# Shaping a nanobody against invasion associated locus B protein

The starting design is a 123-residue nanobody with no reliably predicted way of sitting on its target, the invasion associated locus B (IalB) protein from Rhodobacterales.

Target sequence: MKHLVIGLVWVALSGNWAEAQVSEWGTSGDWHVRIDAAVGNGCYIEKDFESGIRLAFGYLPDLEGGFISAFSADWLERPLDETGNVKFFTSEEKFAGEVEMMVRDGMPGGRAFFNNPAFALEIAKRRSLRVLGPEGGEFEVDLTGSARAIAEMERCQAAQG

Starting nanobody: QVQLQESGGGLVQAGGSLRLSCAASERTFKISIMGWFRQAPGREREFLAQIFWNDDDTYYAESVKDRTTISRDNAKNTVYLEMNNLNADDTGIYFCAALPVGRIAGPGDFDYWGQGTQVTVSS

Co-folded model of the target and the binder:
């Protein structure tokens, strides 16, 4: 008799809610521009890299800030109430902080919150970004096309009201 | 809410050293990073050093890293800045800053700031 039915209902509900809150604004090269209704119609750019990393930069209007986030199906899931130490490197900056550990679209990862979204977006416009995550995990990504995608994202955000 | 109180400022002879303390009190959030900044008259606030609250990982500005140490004592909720071989260019107001868990520290992007303590280097 039906002890597995609970698991199926859970999976269906999780999938439906996640999909309903994000919509597509457009694209710029390999970058998507998307809108997250869950954070106050925050517009963001997002790219899936061949390494399996999904990287995003954008606005969190309900929190009056901005973000950088990274996710990968290849990463280990960490407890959701934990943070991780991360270091960021570009050709012009190095900085560090703790990021909120998350799972998004079934992929483990984290989100770094910035009080000034302009700083996060300036990082996004660099040629590349290298990230050193918790327990020594590391990746580097080529941000080619990001400046044009951010210009489109700014038009997106202006249209949200 | 949090209050950050710097101490240990004052007049220092050129070639001497300073040791500043910053005590954090009444916190409604977990601290992730503590940092030190300074501001000379007529200049932008300048990053000096930062330390993670829950490990010993540190970052220093290149201009001062050879003579500067940041450290912490979590039992006292206190971060320290020690700087040696002071000169007149080290004169300014020194600020402690704090960043909550889940945030990233960019230049000037700390959430909470102390009132600052004056350090004056005389020849």
């Amino acid at each position: 008799m039906k002890h597995l039915v609970i698991g199926l209902v859970w999976v269906a509900l999780s999938g439906n809610w996640a999909e309903a809150q994000v919509s597509e604004w457009g694209t710029s090269g390999d970058w998507h521009v998307r809108i997250d209704a869950a954070v106050g119609n925050g517009c963001y750019i997002e790219k899936d890299f061949e390494s399996g990393i999904r990287l995003a930069f954008g606005y969190l209007p309900d929190l009056e800030g901005g973000f950088i986030s990274a996710f990968s199906a290849d990463w280990l899931e960490r407890p959701l109430d934990e943070t991780g130490n991360v270091k960021f490197f570009t050709s012009e900056e190095k900085f560090a902080g703790e990021v909120e550990m998350m799972v998004r679209d079934g992929m483990p990862g984290g989100r770094a919150f910035f009080n000034n979204p302009a700083f996060a977006l300036e990082i996004a416009k660099r040629r590349s970004l290298r990230v050193l995550g918790p327990e020594g995990g590391e990746f580097e990504v080529d941000l080619t096309g990001s400046a044009r995608a951010i210009a489109e994202m700014e038009r997106c955000q202006a249209a949200q009201g | 809410q949090v209050q950050l109180q710097e101490s240990g400022g004052g007049l220092v002879q050129a070639g001497g050293s300073l040791r500043l303390s910053c005590a954090a009190s009444e916190r409604t959030f977990k601290i992730s990073i503590m940092g030190w900044f300074r501001q000379a008259p007529g200049r932008e606030r300048e990053f000096l050093a930062q330390i993670f609250w829950n490990d010993d990982d540190t970052y220093y500005a290149e201009s001062v890293k050879d003579r500067t140490t940041i450290s912490r004592d979590n039992a006292k909720n206190t971060v320290y800045l020690e700087m040696n071989n002071l000169n007149a260019d080290d004169t300014g107001i020194y600020f402690c800053a704090a960043l909550p868990v889940g945030r990233i520290a960019g230049p000037g992007d700390f959430d909470y700031w102390g009132q600052g303590t004056q350090v004056t280097v005389s020849s």

Nothing here is measured: all structures and binding effects are computed. Residues are numbered sequentially along each chain, not by an antibody scheme. Each step makes substitutions in the nanobody and is compared with the best design so far.

## The binding loops and the target's surface

Step 1. Does F52G/Y59F/I104L weaken binding?

Prediction: Yes, it does. The substitutions remove a ring and a hydroxyl from CDR2 and reshape a hydrophobic side chain in CDR3. Neither design settles into a reliable pose, so contacts cannot explain the drop. The starting design stays.

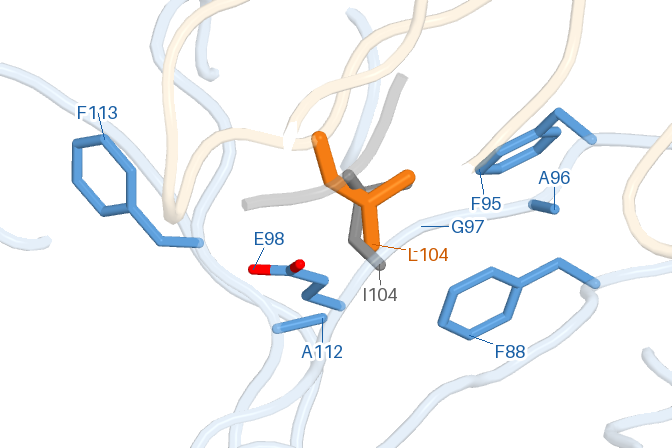
I104L near the target's Phe88, Phe95 and Phe113, with the old side chain gray, the new one orange and target residues blue. Throughout, dashed lines are the polar contacts of just the one model drawn; the discussion ignores those that don't recur across predictions.

Step 2. Suppose you are deciding whether to order S32R/Y59V/I104V. Does it bind better or worse than the starting design?

Prediction: Better, and all three substitutions carry forward. A credible pose appears. Arg32 in CDR1 forms a salt bridge with the target's Glu98, while Val59 in CDR2 rests against the target's Lys87 and Lys94. Val104 in CDR3 nestles among the target's Phe88, Phe95, Gly97, Ala112 and Phe114, and makes a backbone hydrogen bond with its Phe113. Charge pairing and hydrophobic burial both plausibly help, though no substitution is tested alone.

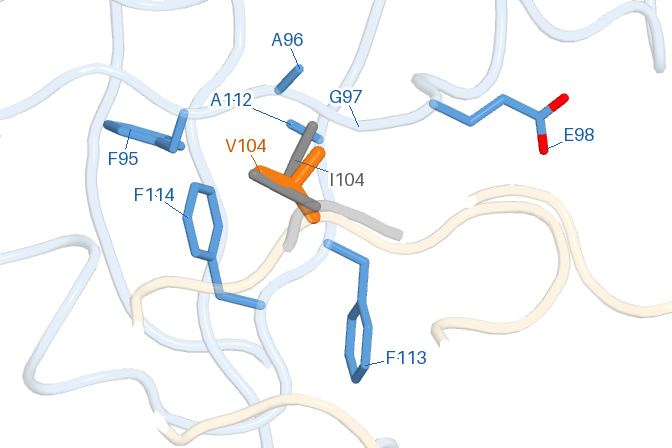
I104V beside the target's Phe95, Gly97, Ala112 and Phe114.

Step 3. Would V59Y/P107F outcompete the best design so far?

Prediction: Yes, by a wide margin, and both are kept. The restored Tyr59 lies against the target's Phe89 and Lys94, where valine touched Lys87 and Lys94. In CDR3, Pro107 touched the target's Phe119; Phe107 instead leans on Lys94 and hydrogen-bonds to it, backbone to backbone. Replacing proline frees a backbone NH, which may allow that pairing.

Arg32 also gains hydrogen bonds to the target's Thr83 and Asn85. The gain comes despite some losses, including a salt bridge from the binder's Glu62 to the target's Lys94.

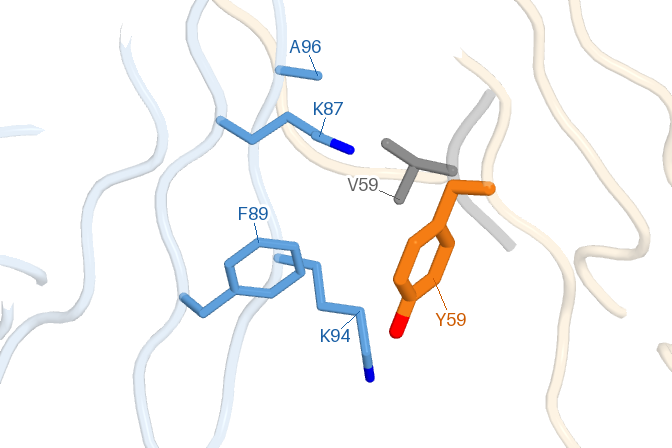
V59Y with the target's Lys87, Phe89 and Lys94.

## CDR contacts along the target's strands

Step 4. In which direction, if any, does F52Y/D57S/G106P move binding?

Prediction: Downward, so it is dropped. Tyr52 keeps phenylalanine's contacts with the target's Asn85, Lys87 and Gly97 and adds hydrogen bonds to the target's backbone. Pro106 meets the target's Phe95 and Phe119, where glycine made only glancing contact. Ser57, however, reduces aspartate's salt bridge with the target's Lys87 to a hydrogen bond. That lost charge pair may outweigh the added contacts.

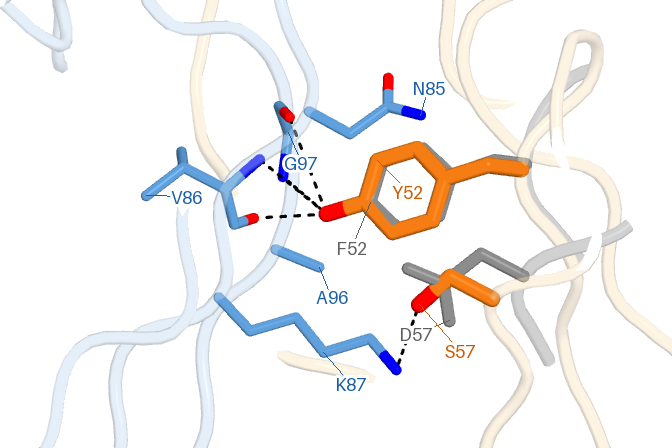
F52Y and D57S near the target's Asn85, Val86, Lys87 and Gly97.

Step 5. Does R32S/V104F/A105S weaken binding?

Prediction: Yes, severely, and no dependable pose remains. Serine cannot reproduce Arg32's salt bridge, and phenylalanine may be too large for the space Val104 fills. Ala105, whose backbone pairs with the target's Ala96, changes too, so the cause is uncertain.

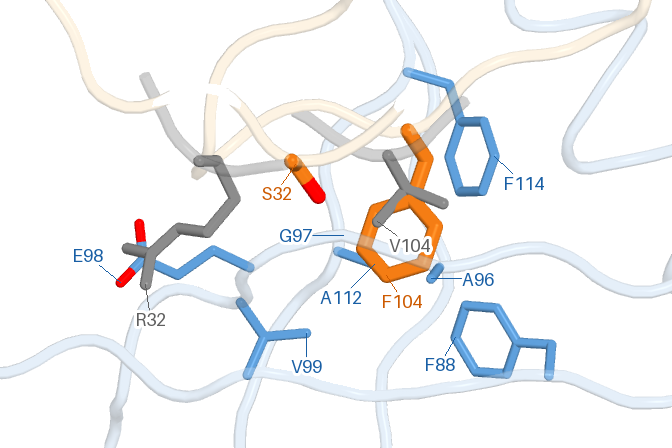
V104F and R32S near the target's Phe88, Glu98 and Phe114.

Step 6. Is F52H/A105S/F107Y a better or worse binder to order than the best design so far?

Prediction: Much worse, with no trustworthy pose. Each substitution adds polarity where the binder lay against the target's strands: Phe52 by Lys87, Ala105 by Ala96 and Phe107 by Lys94. Burying polar groups without partners could be the cost.

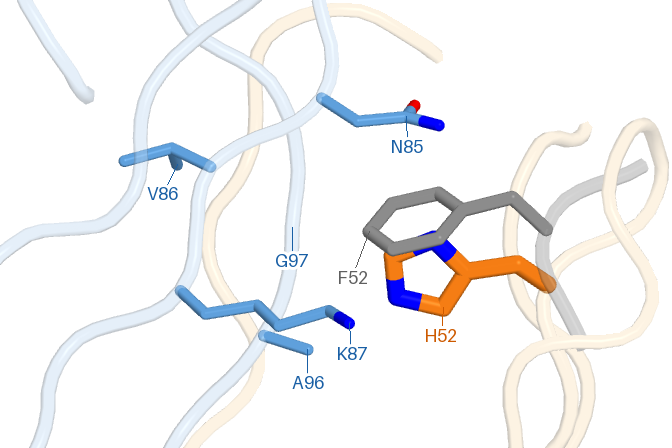
F52H beside the target's Asn85, Lys87 and Gly97.

Step 7. Would R32Y/F52E/R103Y outcompete the best design so far?

Prediction: No, it would lose badly, and its placement becomes uncertain. Arg32's charge pair with the target's Glu98 is removed, and an acid replaces Phe52's packing ring. Arg103 had touched the target's Phe113 and hydrogen-bonded to its Asn115, which tyrosine may be unable to match.

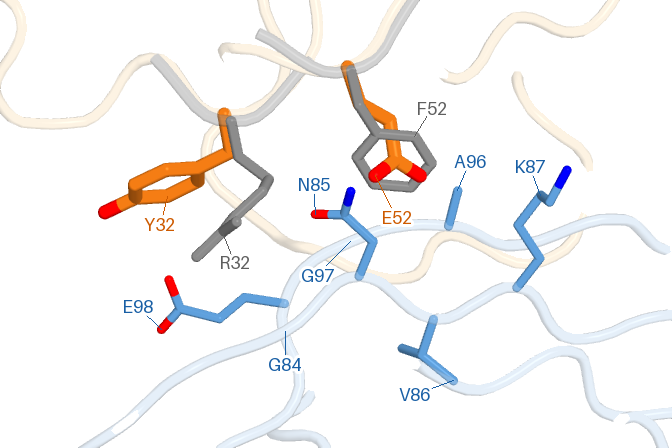
R32Y and F52E, with the variant laid onto the earlier design's pose, near the target's Asn85, Lys87 and Glu98.

Step 8. Which way does binding go with R32H/V104N/F107L?

Prediction: Sharply downward, and the pose shifts. His32 still touches the target's Gly97 and Glu98 but lacks arginine's salt bridge and hydrogen bonds. Asn104 gains hydrogen bonds to the target's backbone, yet keeps only Phe114 of valine's packing partners. Leu107 has no lasting contact, and the binder's Phe52 leaves the target's Asn85 and Lys87. New polar contacts apparently cannot repay these losses.

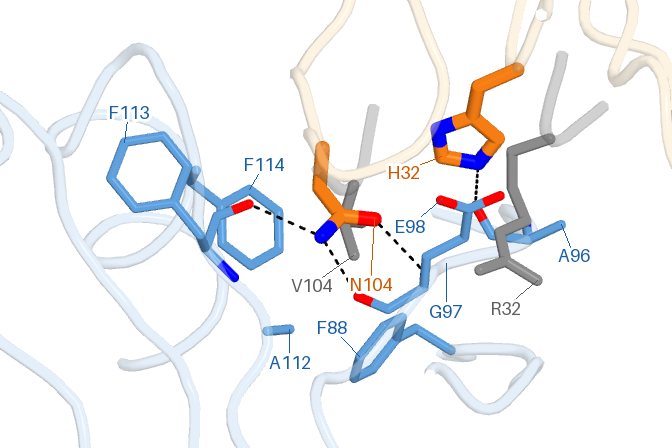
V104N and R32H with the target's Glu98, Phe113 and Phe114.

## CDR3 and the neighboring loops

Step 9. Does F52Y/G102L/G106P weaken binding?

Prediction: Yes, greatly, leaving no reliable pose. Tyr52 and Pro106 both allowed a pose in step 4, so suspicion falls on Leu102. Gly102 hydrogen-bonds through its backbone to the target's Glu98, and a side chain there may crowd or distort the loop.

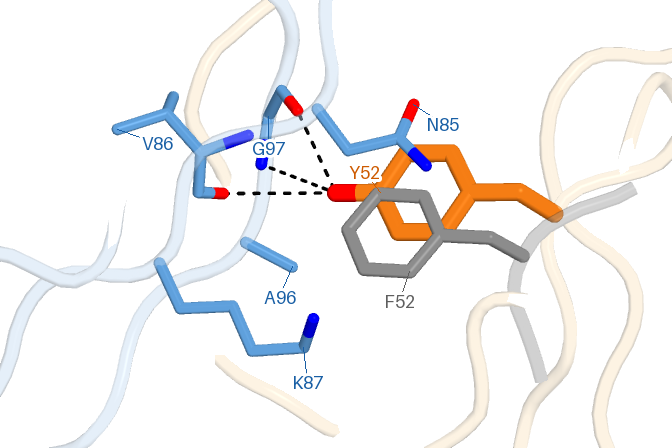
F52Y near the target's Asn85, Val86 and Gly97.

Step 10. If you ordered G102N/G106L, would it bind better or worse than the best design so far?

Prediction: Far worse. Leu106 rests on the target's Glu93 and Phe95, making more contact than glycine did. Asn102, though, loses the hydrogen bond to the target's Glu98 and only grazes that residue and Phe113. This again suggests that position 102 needs glycine.

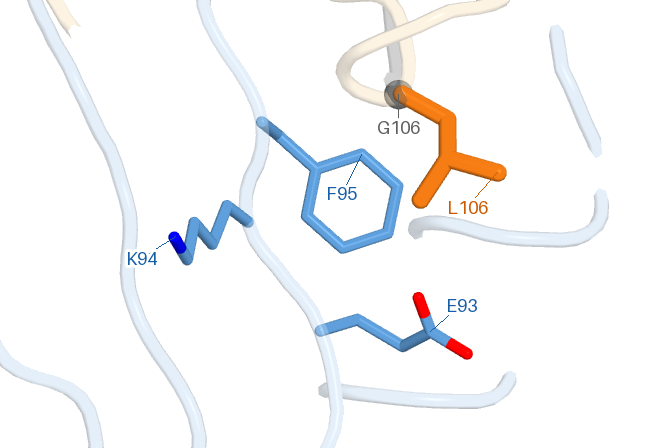
G106L beside the target's Glu93, Lys94 and Phe95.

Step 11. Would I33L/G106P/G108N outcompete the best design so far?

Prediction: Yes, plausibly it would, and all three carry forward. Leu33 in CDR1 touches the target's Ala96 as isoleucine did, and position 108 has no persistent contact before or after. The visible change is Pro106, which lies against the target's Phe95 and Asn116 and may also stiffen CDR3. It is not tested alone, but its presence here suggests the other substitutions drove the losses in steps 4 and 9.

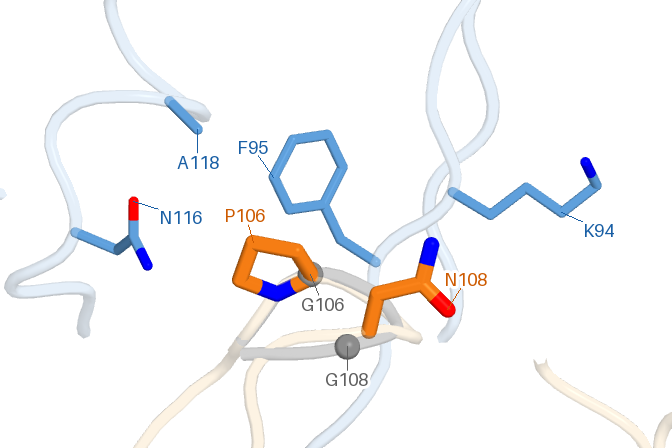
G106P and G108N near the target's Phe95 and Asn116.

Step 12. What is the direction of any change in binding with L33F/L99I?

Prediction: Steeply downward, with no convincing pose. Leu33 sat against the target's Ala96, where a ring may not fit. Leu99 in CDR3 only brushed the target's Ala96 and Gly97, so any harm from isoleucine might come through loop shape.

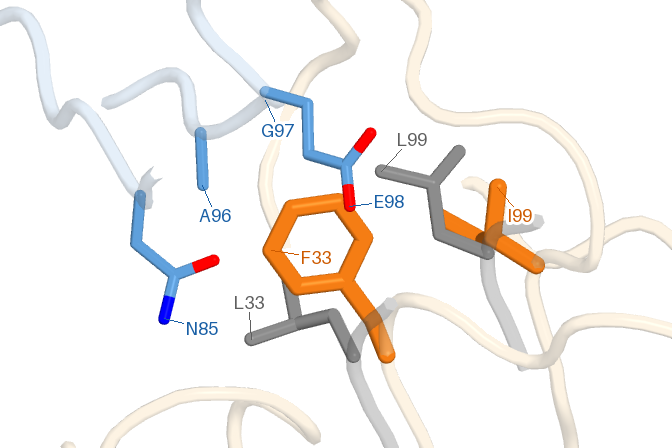
L33F and L99I near the target's Ala96 and Gly97.

Step 13. Does N54W/P106F weaken binding?

Prediction: Yes, heavily, and the pose is no longer dependable. Asn54 in CDR2 hydrogen-bonded to the target's Asn85, and Pro106 fitted against its Phe95 and Asn116. Large aromatic rings may overcrowd either site.

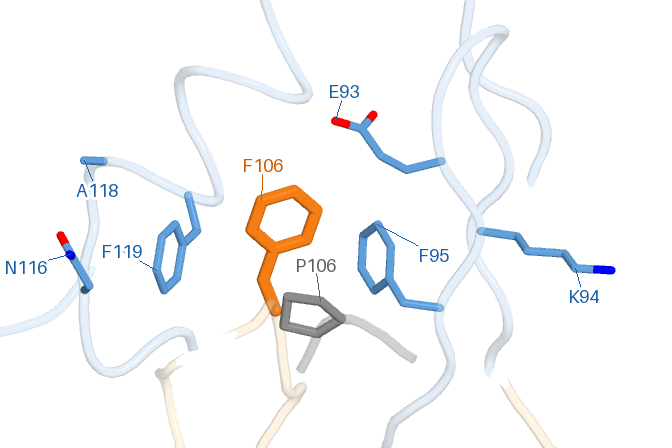
P106F with the target's Phe95, Asn116 and Phe119.

## Around the target's Lys87 and Glu98

Step 14. Would an order of D57A/L99N/G102Y bring a better or worse binder than the best design so far?

Prediction: A much worse one, without a credible pose. Ala57 cannot form aspartate's salt bridge with the target's Lys87, Asn99 makes a hydrophobic position polar, and Tyr102 adds bulk where glycine met the target's Glu98. Any of these could be responsible.

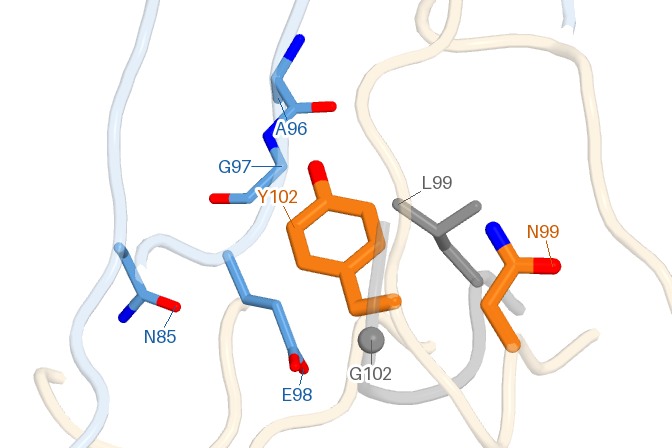
G102Y and L99N near the target's Ala96, Gly97 and Glu98.

Step 15. Would R32T/L99I outcompete the best design so far?

Prediction: No, it would fall far behind. Thr32 merely skims the target's Asn85, giving up arginine's bonds to Thr83, Asn85 and Glu98. Ile99 loses leucine's light contact, while the binder's Leu33 and Asn54 let go of the target's Ala96 and Asn85. Losing arginine's reach and charge is a likely cause, though L99I also features in the decline at step 12.

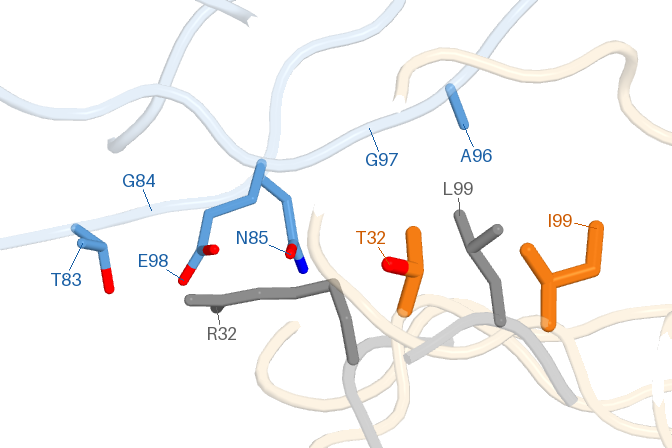
R32T and L99I with the target's Thr83, Asn85 and Glu98.

Step 16. Does binding move up, down or not at all with R32N/V101L/G102D?

Prediction: Down, by a long way, with no reliable pose. All three binder positions touched the target's Glu98, Val101 only lightly. The variant removes a positive charge there and adds a negative one, which probably disfavors the approach.

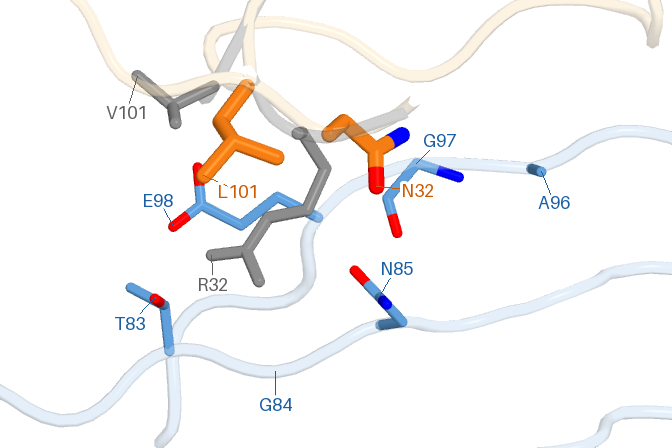
R32N and V101L near the target's Thr83, Asn85 and Glu98.

## What this target wants from a binder

The best design overall comes from step 11 and carries S32R/I33L/I104V/G106P/P107F/G108N. It has a confidently modelled interface and is predicted to bind far better than the start.

Final nanobody: QVQLQESGGGLVQAGGSLRLSCAASERTFKIRLMGWFRQAPGREREFLAQIFWNDDDTYYAESVKDRTTISRDNAKNTVYLEMNNLNADDTGIYFCAALPVGRVAPFNDFDYWGQGTQVTVSS

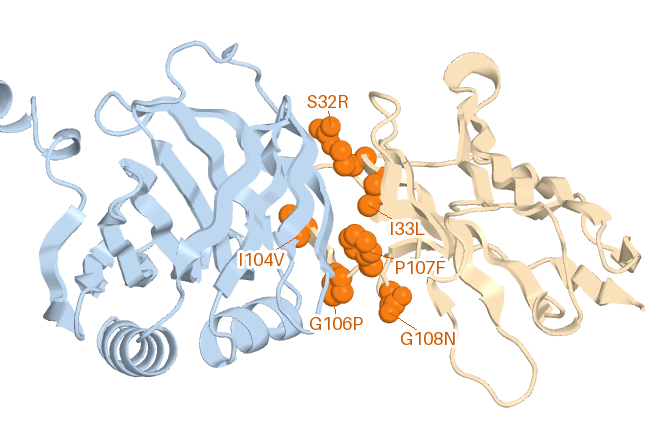
The whole final complex, with the target pale blue, the binder pale orange and side chains that differ from the start as orange spheres.

The predictions favor a CDR3 that pairs with the target's strands. The backbones of the binder's Arg103, Val104, Ala105 and Phe107 hydrogen-bond to the target's Glu98, Phe113, Ala96 and Lys94, respectively. This stretch appears to suit glycine at 102, a compact hydrophobic valine at 104 against the target's Phe88 and Phe95, proline at 106 and phenylalanine at 107.

Around it, the predictions favor complementary charges, with the binder's Arg32 meeting the target's Glu98 and its Asp57 meeting Lys87. The binder's Phe52 and Tyr59 supply aromatic packing, Leu33 covers the target's Ala96, and Asn54 and Asp55 hydrogen-bond to the target's Asn85.

Because the substitutions come in groups, the warnings are inferences. The predictions argue against removing either salt bridge, adding a side chain at binder position 102, putting rings at 33, 104 or 106, replacing Leu99, or trading hydrophobic packing at 52 and 104 for polar groups.